Minibinder mutations against an alphaproteobacterial acyl-CoA thioesterase

This site on an acyl-CoA thioesterase from Alphaproteobacteria posed a mixed chemical problem: a binder had to satisfy the backbone hydrogen bonds of an exposed strand while covering nonpolar patches set among acidic and basic side chains. All structures and binding effects described here were computed, not measured.

Target sequence: MEMEFECYRGVVHPWLCDAMGHMTTRHYTAMFDDASYHMFSMLGFTPEHLASGIGLADVKLTTSFLAELNAGALVIIHGKVTRIGTKSLTAFYRMSNLHTGETAATVEAVTAQFNLKTRRAIPLLPEIREGAARHLAEGTAPPA

Starting minibinder, 76 residues: SSVARGRTVEYVRVFFADGKRFSLPSDPELSPYSLSDLAGLDPQSDEEIDRVFDRANAAYAAGDNEEANEDAILDS

Computed backbone of the complex, before any changes:
Amino acid sequence: MEMEFECYRGVVHPWLCDAMGHMTTRHYTAMFDDASYHMFSMLGFTPEHLASGIGLADVKLTTSFLAELNAGALVIIHGKVTRIGTKSLTAFYRMSNLHTGETAATVEAVTAQFNLKTRRAIPLLPEIREGAARHLAEGTAPPA
Amino acid sequence: SSVARGRTVEYVRVFFADGKRFSLPSDPELSPYSLSDLAGLDPQSDEEIDRVFDRANAAYAAGDNEEANEDAILDS
């Protein structure tokens, strides 16, 4: 049982919606992007890493749209680490309507560490690997 | 565009140091350009991750930085 943790809260403002009052797909994606920034910060990614030329790149995104979100809805996104590789990790994000509890969308993201100057993938930095491992290990069955 | 319930979209996205975003759909029917060499990729392996970066860097070097707009991928 993986531990999910909150990495985003937002509001479906009317200006994010089409004429039917449903949030459009680009704003689902924007909210997942915001969630990913918070998630990687929780894993140990810092502005100093970025300034030193170390970045993150989504090398595969799989987005499932499951339900509409109406203007005025409150959004919460939970994230978890599901796999740690050499140069990448896999995260799962679940977007829910806060009031109804309904899952509106999900993302599975494979994110690679890379050098911004060379634009090549590099092994996960030790501190990022350690942060990811703490959240992956916390996803095991709870203590008795 | 409206949300189509049950729809799943799969794509590749890379950011470059100059702030440009490069997005490619995994489904070749979503792009007028053939992406068959990216179909079936498993970018959890080191080799497939390196192929994604090789392809993105080749597109960047060719000046093709405006492709597969993420909105067009999501709205298909």

Each mutant was made from, and compared with, the template, meaning the best design up to that point. Mutations always refer to the binder.

1. R13->Y + L74->N. In the binder's first strand, R13 formed salt bridges with target D33 and D58; in its third helix, L74 rested on target T29. The pair was predicted to be detrimental to binding. No reliable bound arrangement emerged, so the loss could not be traced to either mutation.

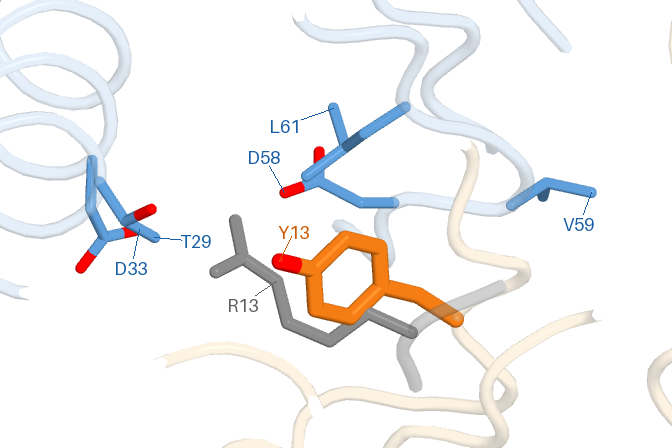
R13->Y beside target D33, D58 and L61, with the old side chain gray, the new one orange and target residues blue. Each close-up shows one of several predicted models, with close polar atoms joined by dashes; the text goes by what most predictions agree on, which may be fewer bonds.

2. F15->W. F15, in the first strand, grazed target L56 and F114. Modelled binding held steady. W15 also brushed target L116, and binder V14 met target A57, but the larger ring apparently remained too peripheral to matter.

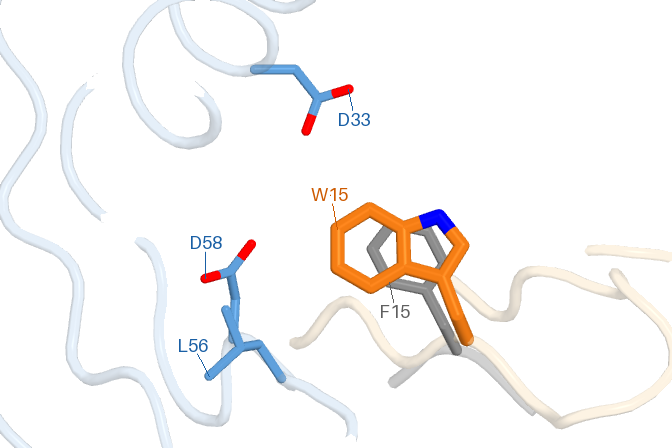
F15->W with target D33, L56 and D58.

3. E10->Q + Y11->F. In the first strand, E10 formed a salt bridge with target K60, while Y11 packed against target L61 and paired with its backbone. Predicted binding held. Q10 traded the bridge for packing on target T62, and F11 kept both contacts, suggesting that the hydroxyl was dispensable.

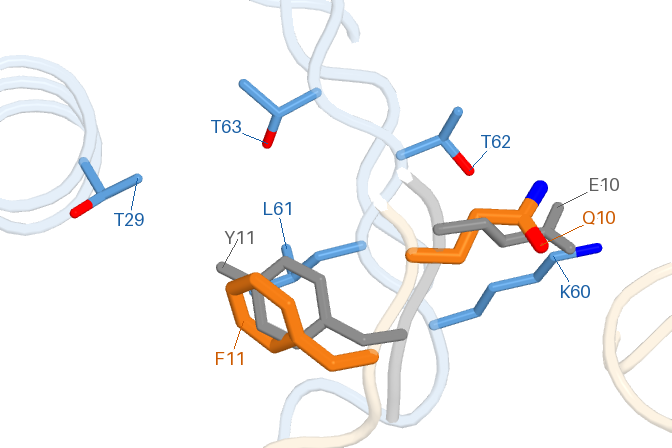
E10->Q + Y11->F with target K60, L61 and T62.

4. V3->I. V3, in the N-terminal loop, lay against target Y28 and F65. This form was computed to perform on a par with the template. I3 additionally reached target T25, A67 and E68, so wider contact alone did not bring a gain.

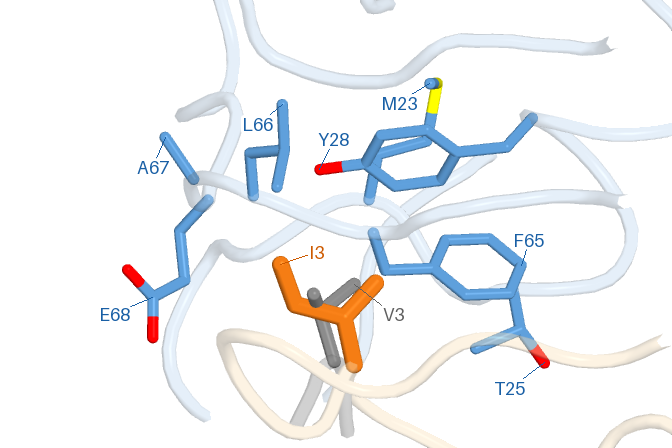
V3->I among target T25, Y28, F65, A67 and E68.

5. Y11->D. Y11 made backbone and packing contacts with target L61. Introducing aspartate decreased predicted affinity, and the binder could not be placed with confidence. Aspartate suits strands poorly and probably could not cover the leucine as either aromatic ring had.

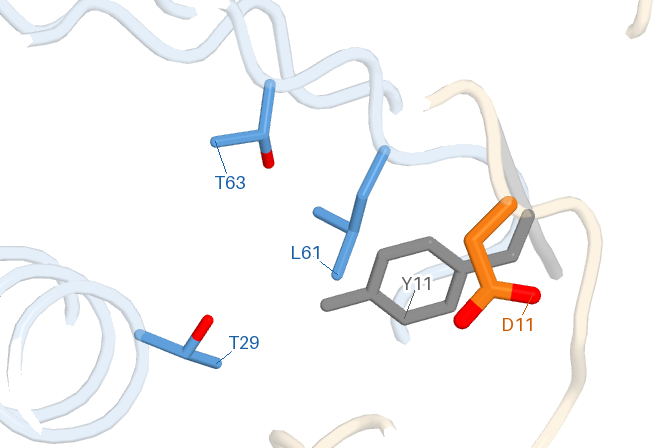
Y11->D with target T29, L61 and T63.

6. R13->H + L74->V. R13 bridged target D33 and D58, and L74 contacted target T29. The combination was predicted to harm binding. The complex was too uncertain to explain why, though two shorter side chains may have fallen short of their partners.

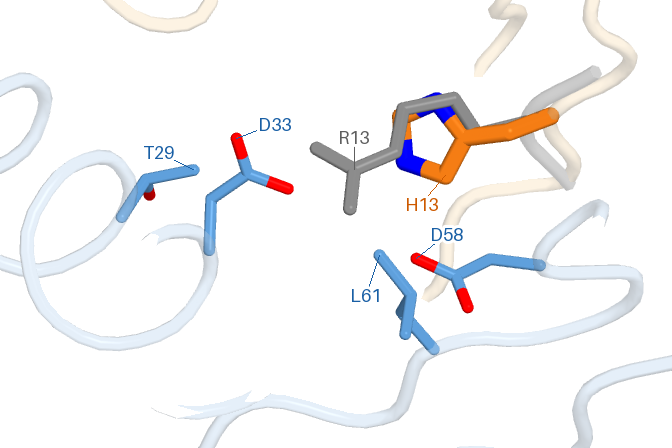
R13->H with target D33, D58 and L61.

7. E10->G + D75->Y. E10 paired with target K60, and D75, in the third helix, hydrogen-bonded to target T25. Modelled binding deteriorated, with no dependable geometry to inspect. Glycine may have loosened the strand, or tyrosine may have fitted poorly at the helix end.

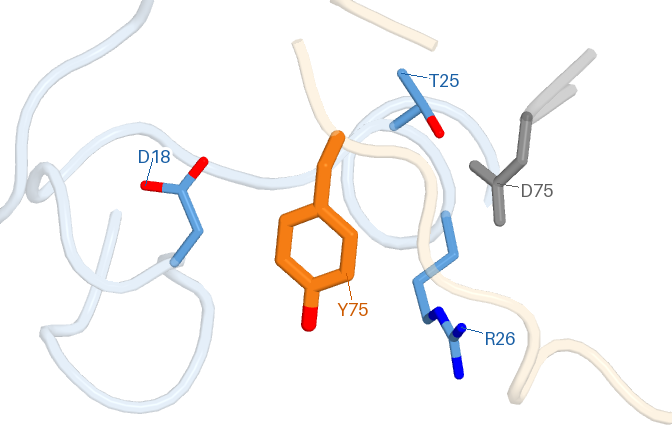
D75->Y, laid onto the template's pose, with target D18, T25 and R26.

8. R5->K + R13->E. Loop residue R5 skimmed target F65 through E68, while R13 engaged target D33 and D58. Predicted binding held. K5 stayed marginal; E13 lost both salt bridges and sat near the like charge of target D58, but kept its backbone bond to it. Backbone pairing therefore seemed more important here than charge.

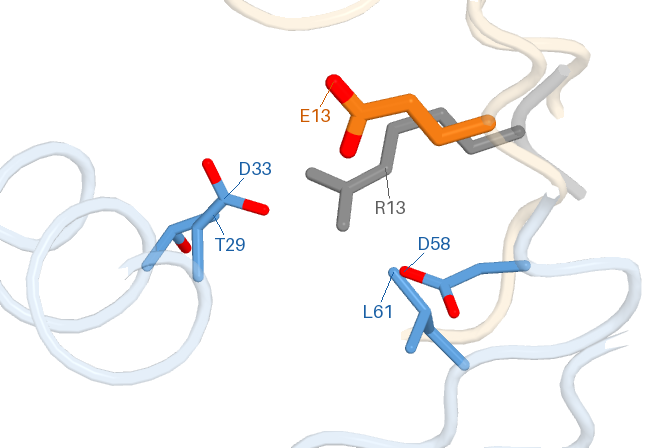
R13->E with target D33, D58 and L61.

9. R13->K + D75->F. R13 bridged the same acidic pair, and D75 bonded to target T25. This form was computed to perform worse than the template and had no trustworthy placement. Since position 13 had tolerated charge reversal, suspicion fell more on the loss of polar D75.

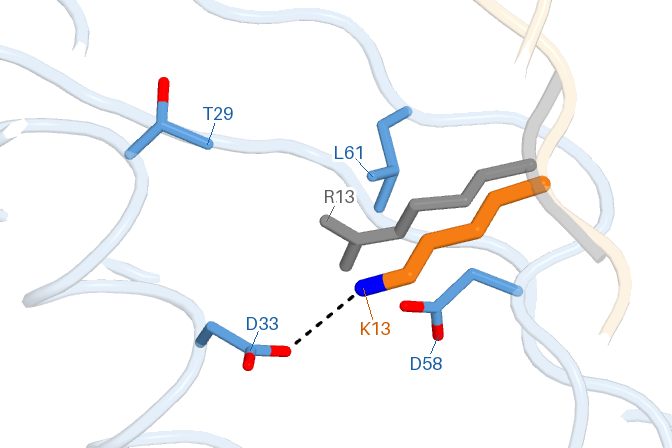
R13->K with target D33, D58 and L61.

10. R21->G + I49->V. R21, in the second strand, formed a salt bridge with target D33; I49, in the second helix, lightly touched target K87, S88, A112 and A121. The mutations left expected affinity unchanged. G21 made no lasting contact and V49 only faint ones, implying that the bridge contributed little.

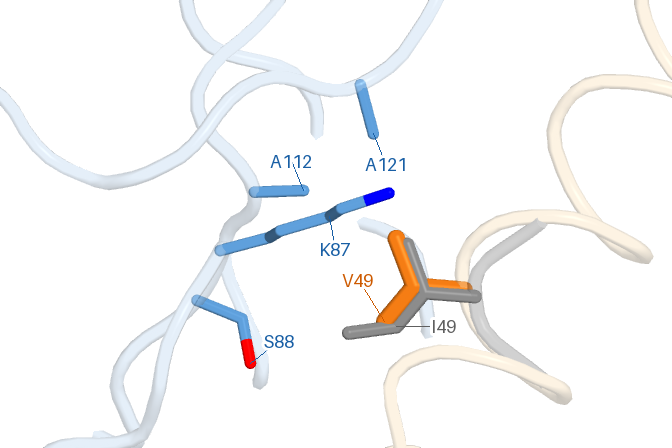
I49->V with target K87, S88, A112 and A121.

11. V12->A. V12, in the first strand, sat against target V59. Alanine was predicted to be highly beneficial, and this mutant replaced the starting design as the template. A12 kept that contact, while binder R7, V14 and D42 gained contacts with target F65, A57 and R83, respectively, and binder R21 lost its bridge. The smaller side chain probably let the paired strands settle together.

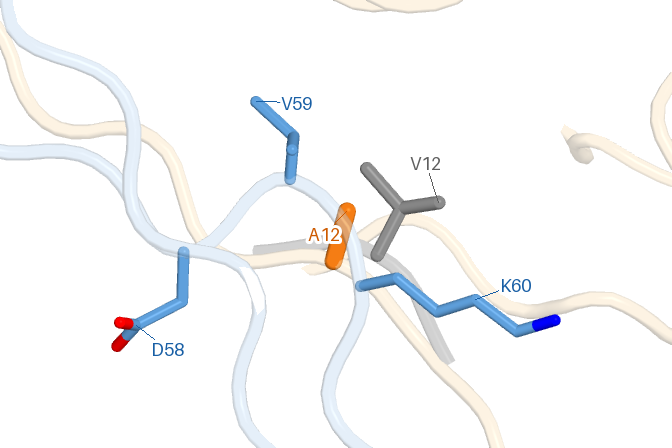
V12->A with target D58, V59 and K60.

12. Q44->N. Loop residue Q44 lay against target R83, L89 and V110 and hydrogen-bonded to target T90. Modelled binding deteriorated. N44 made only a hydrogen bond to target R83, and binder D42 lost its bridge. One methylene shorter, the amide apparently lacked the reach, and new hydrogen bonds elsewhere did not compensate.

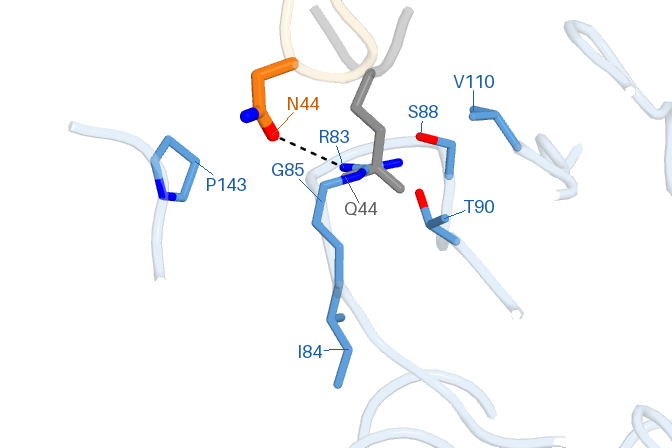
Q44->N with target R83, S88, T90 and V110.

13. V3->L + A12->R. V3 contacted target Y28 and F65, and A12 contacted target V59. Predicted binding worsened sharply. L3 exchanged target Y28 for E68, while R12 bonded to the backbone of target V59 and pressed against target K60. A bulky cation beside lysine was a plausible cause, although L3 may have contributed.

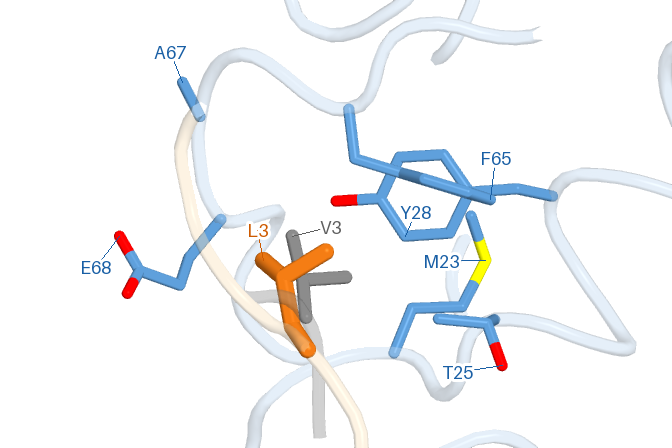
V3->L with target Y28, F65 and E68.

14. R13->K + E48->Y. R13 bridged target D33 and D58; E48, in the second helix, had no stable target contact. This form was computed to perform far better and became the template. K13 lost the salt bridge to target D58 but kept its other contacts. Y48 covered target V59 and K60 and hydrogen-bonded to the former's backbone, a likely source of the gain, though it was not tested alone.

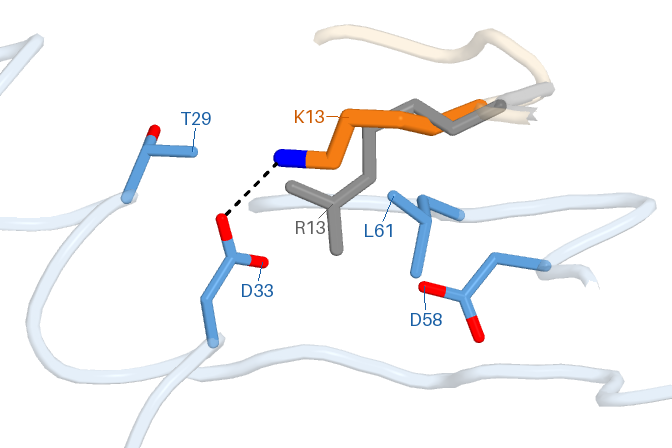
R13->K with target T29, D33, D58 and L61.

15. P43->F. Loop residue P43 leaned on target K60 and V110. Introducing phenylalanine left predicted affinity unchanged. F43 kept only the lysine contact, while binder E10 gained a salt bridge and binder D46 lost one, changes that may have balanced out.

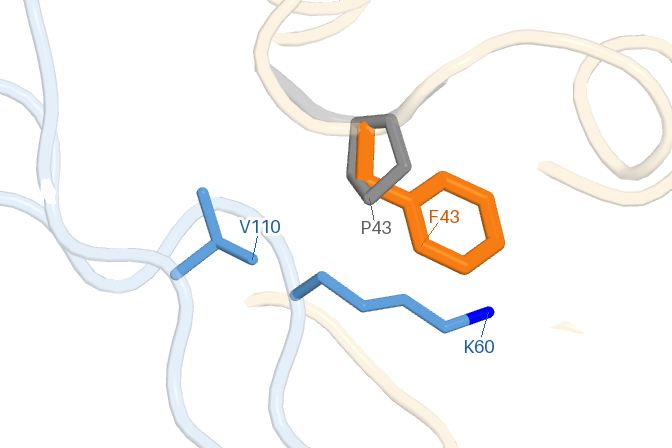
P43->F with target K60 and V110.

16. S1->N. The N-terminal serine scarcely reached target T24. The mutation was predicted to be neutral. N1 merely brushed target D18, as might be expected of a loosely held chain end.

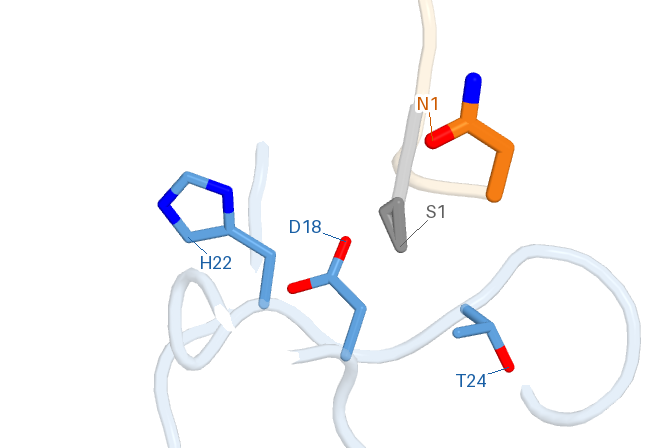
S1->N with target D18, H22 and T24.

17. A4->R + Y60->R. Loop residue A4 grazed target F65; Y60, in the second helix, packed against and hydrogen-bonded to target R119. Modelled binding held steady. R4 remained peripheral, and R60 kept the packing but brought like charges together. New contacts, including a bridge from binder R5 to target E68, may have offset that.

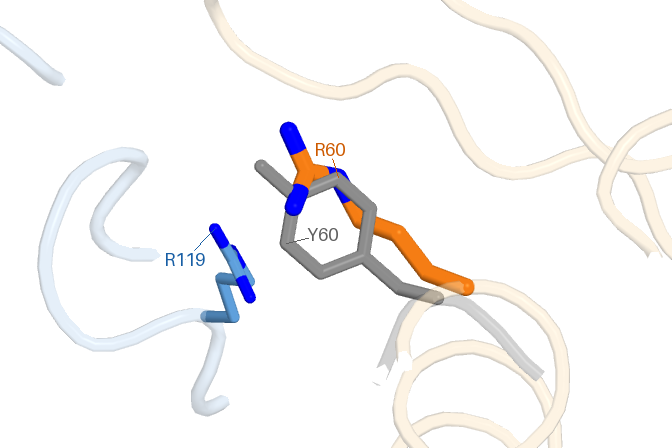
Y60->R with target R119.

18. S2->F + V9->Y. Loop residue S2 skimmed target D18 and T25, and V9, in the first strand, paired with the backbone of target T63. Predicted binding held. F2 lay against target D18, and Y9 kept the pairing while reaching target F65. The contacts did not explain why the extra packing brought no benefit.

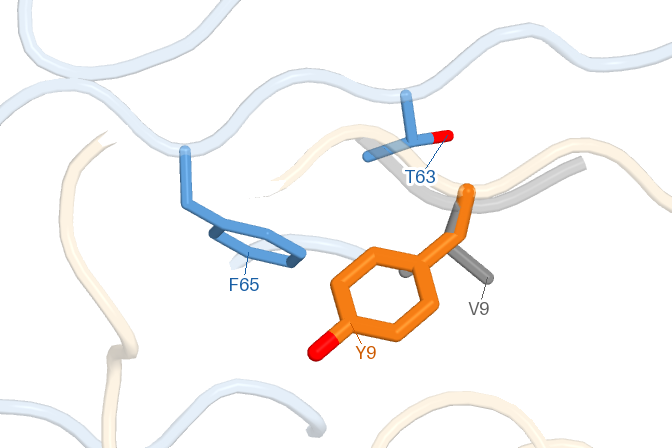
V9->Y with target T63 and F65.

19. F15->T + S26->F. F15 lightly touched target F114 and L116, and loop residue S26 had no persistent target contact. This form was computed to perform better and became the template. T15 stayed marginal, whereas F26 packed against target K60, which also regained its bridge to binder E10. An aromatic ring on the lysine's nonpolar stem was the likelier cause, though neither mutation was tested alone.

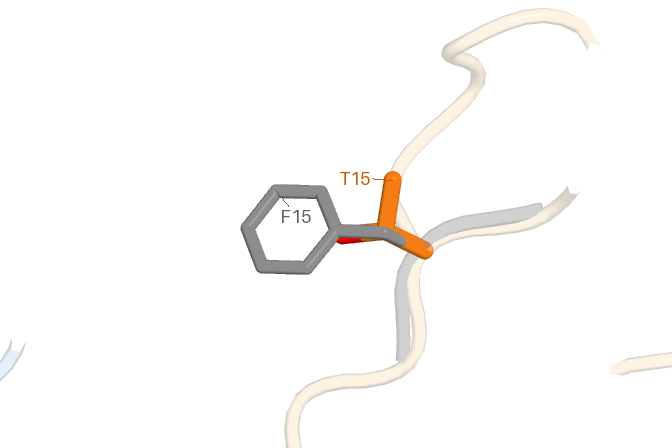
F15->T, with no target residue near enough to be drawn.

The best design overall carried V12->A + R13->K + F15->T + S26->F + E48->Y and was predicted to bind far better than the start, with a confidently modelled interface.

Final sequence: SSVARGRTVEYAKVTFADGKRFSLPFDPELSPYSLSDLAGLDPQSDEYIDRVFDRANAAYAAGDNEEANEDAILDS

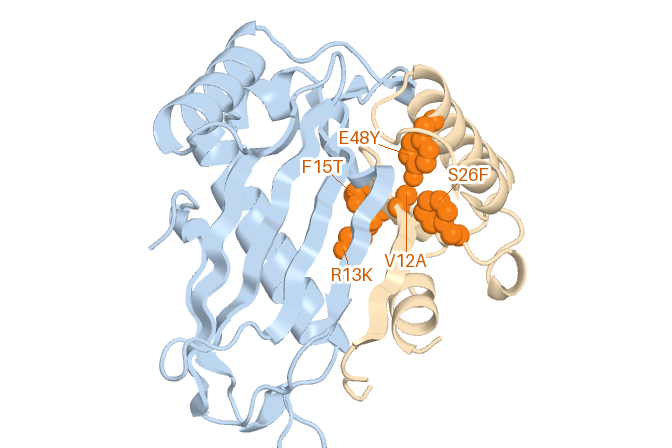
The final complex, with the target pale blue, the binder pale orange and side chains that differ from the start as orange spheres.

The predictions favored a binder whose first strand paired with the target backbone at D58, L61, T63 and F65. Along that strand, they favored an aromatic ring at position 11 and, most clearly, a small side chain at 12. Lysine served at 13, although positive charge there did not appear essential. Around target V59 and K60, they favored designs with aromatic residues at binder positions 26 and 48, each introduced alongside another mutation. Binder Q44 supplied a long polar side chain reaching target T90, while binder V3 covered target Y28 and F65, and the untested binder F53 covered target A57, F114 and A121.

The predictions disfavored aspartate at binder position 11, a shorter amide at 44, and arginine at 12 combined with leucine at 3. Every mutant altering binder L74 or D75 also fared worse, always with a second mutation present, which tentatively favored keeping both. Larger side chains at the binder's N-terminus brought no predicted gain.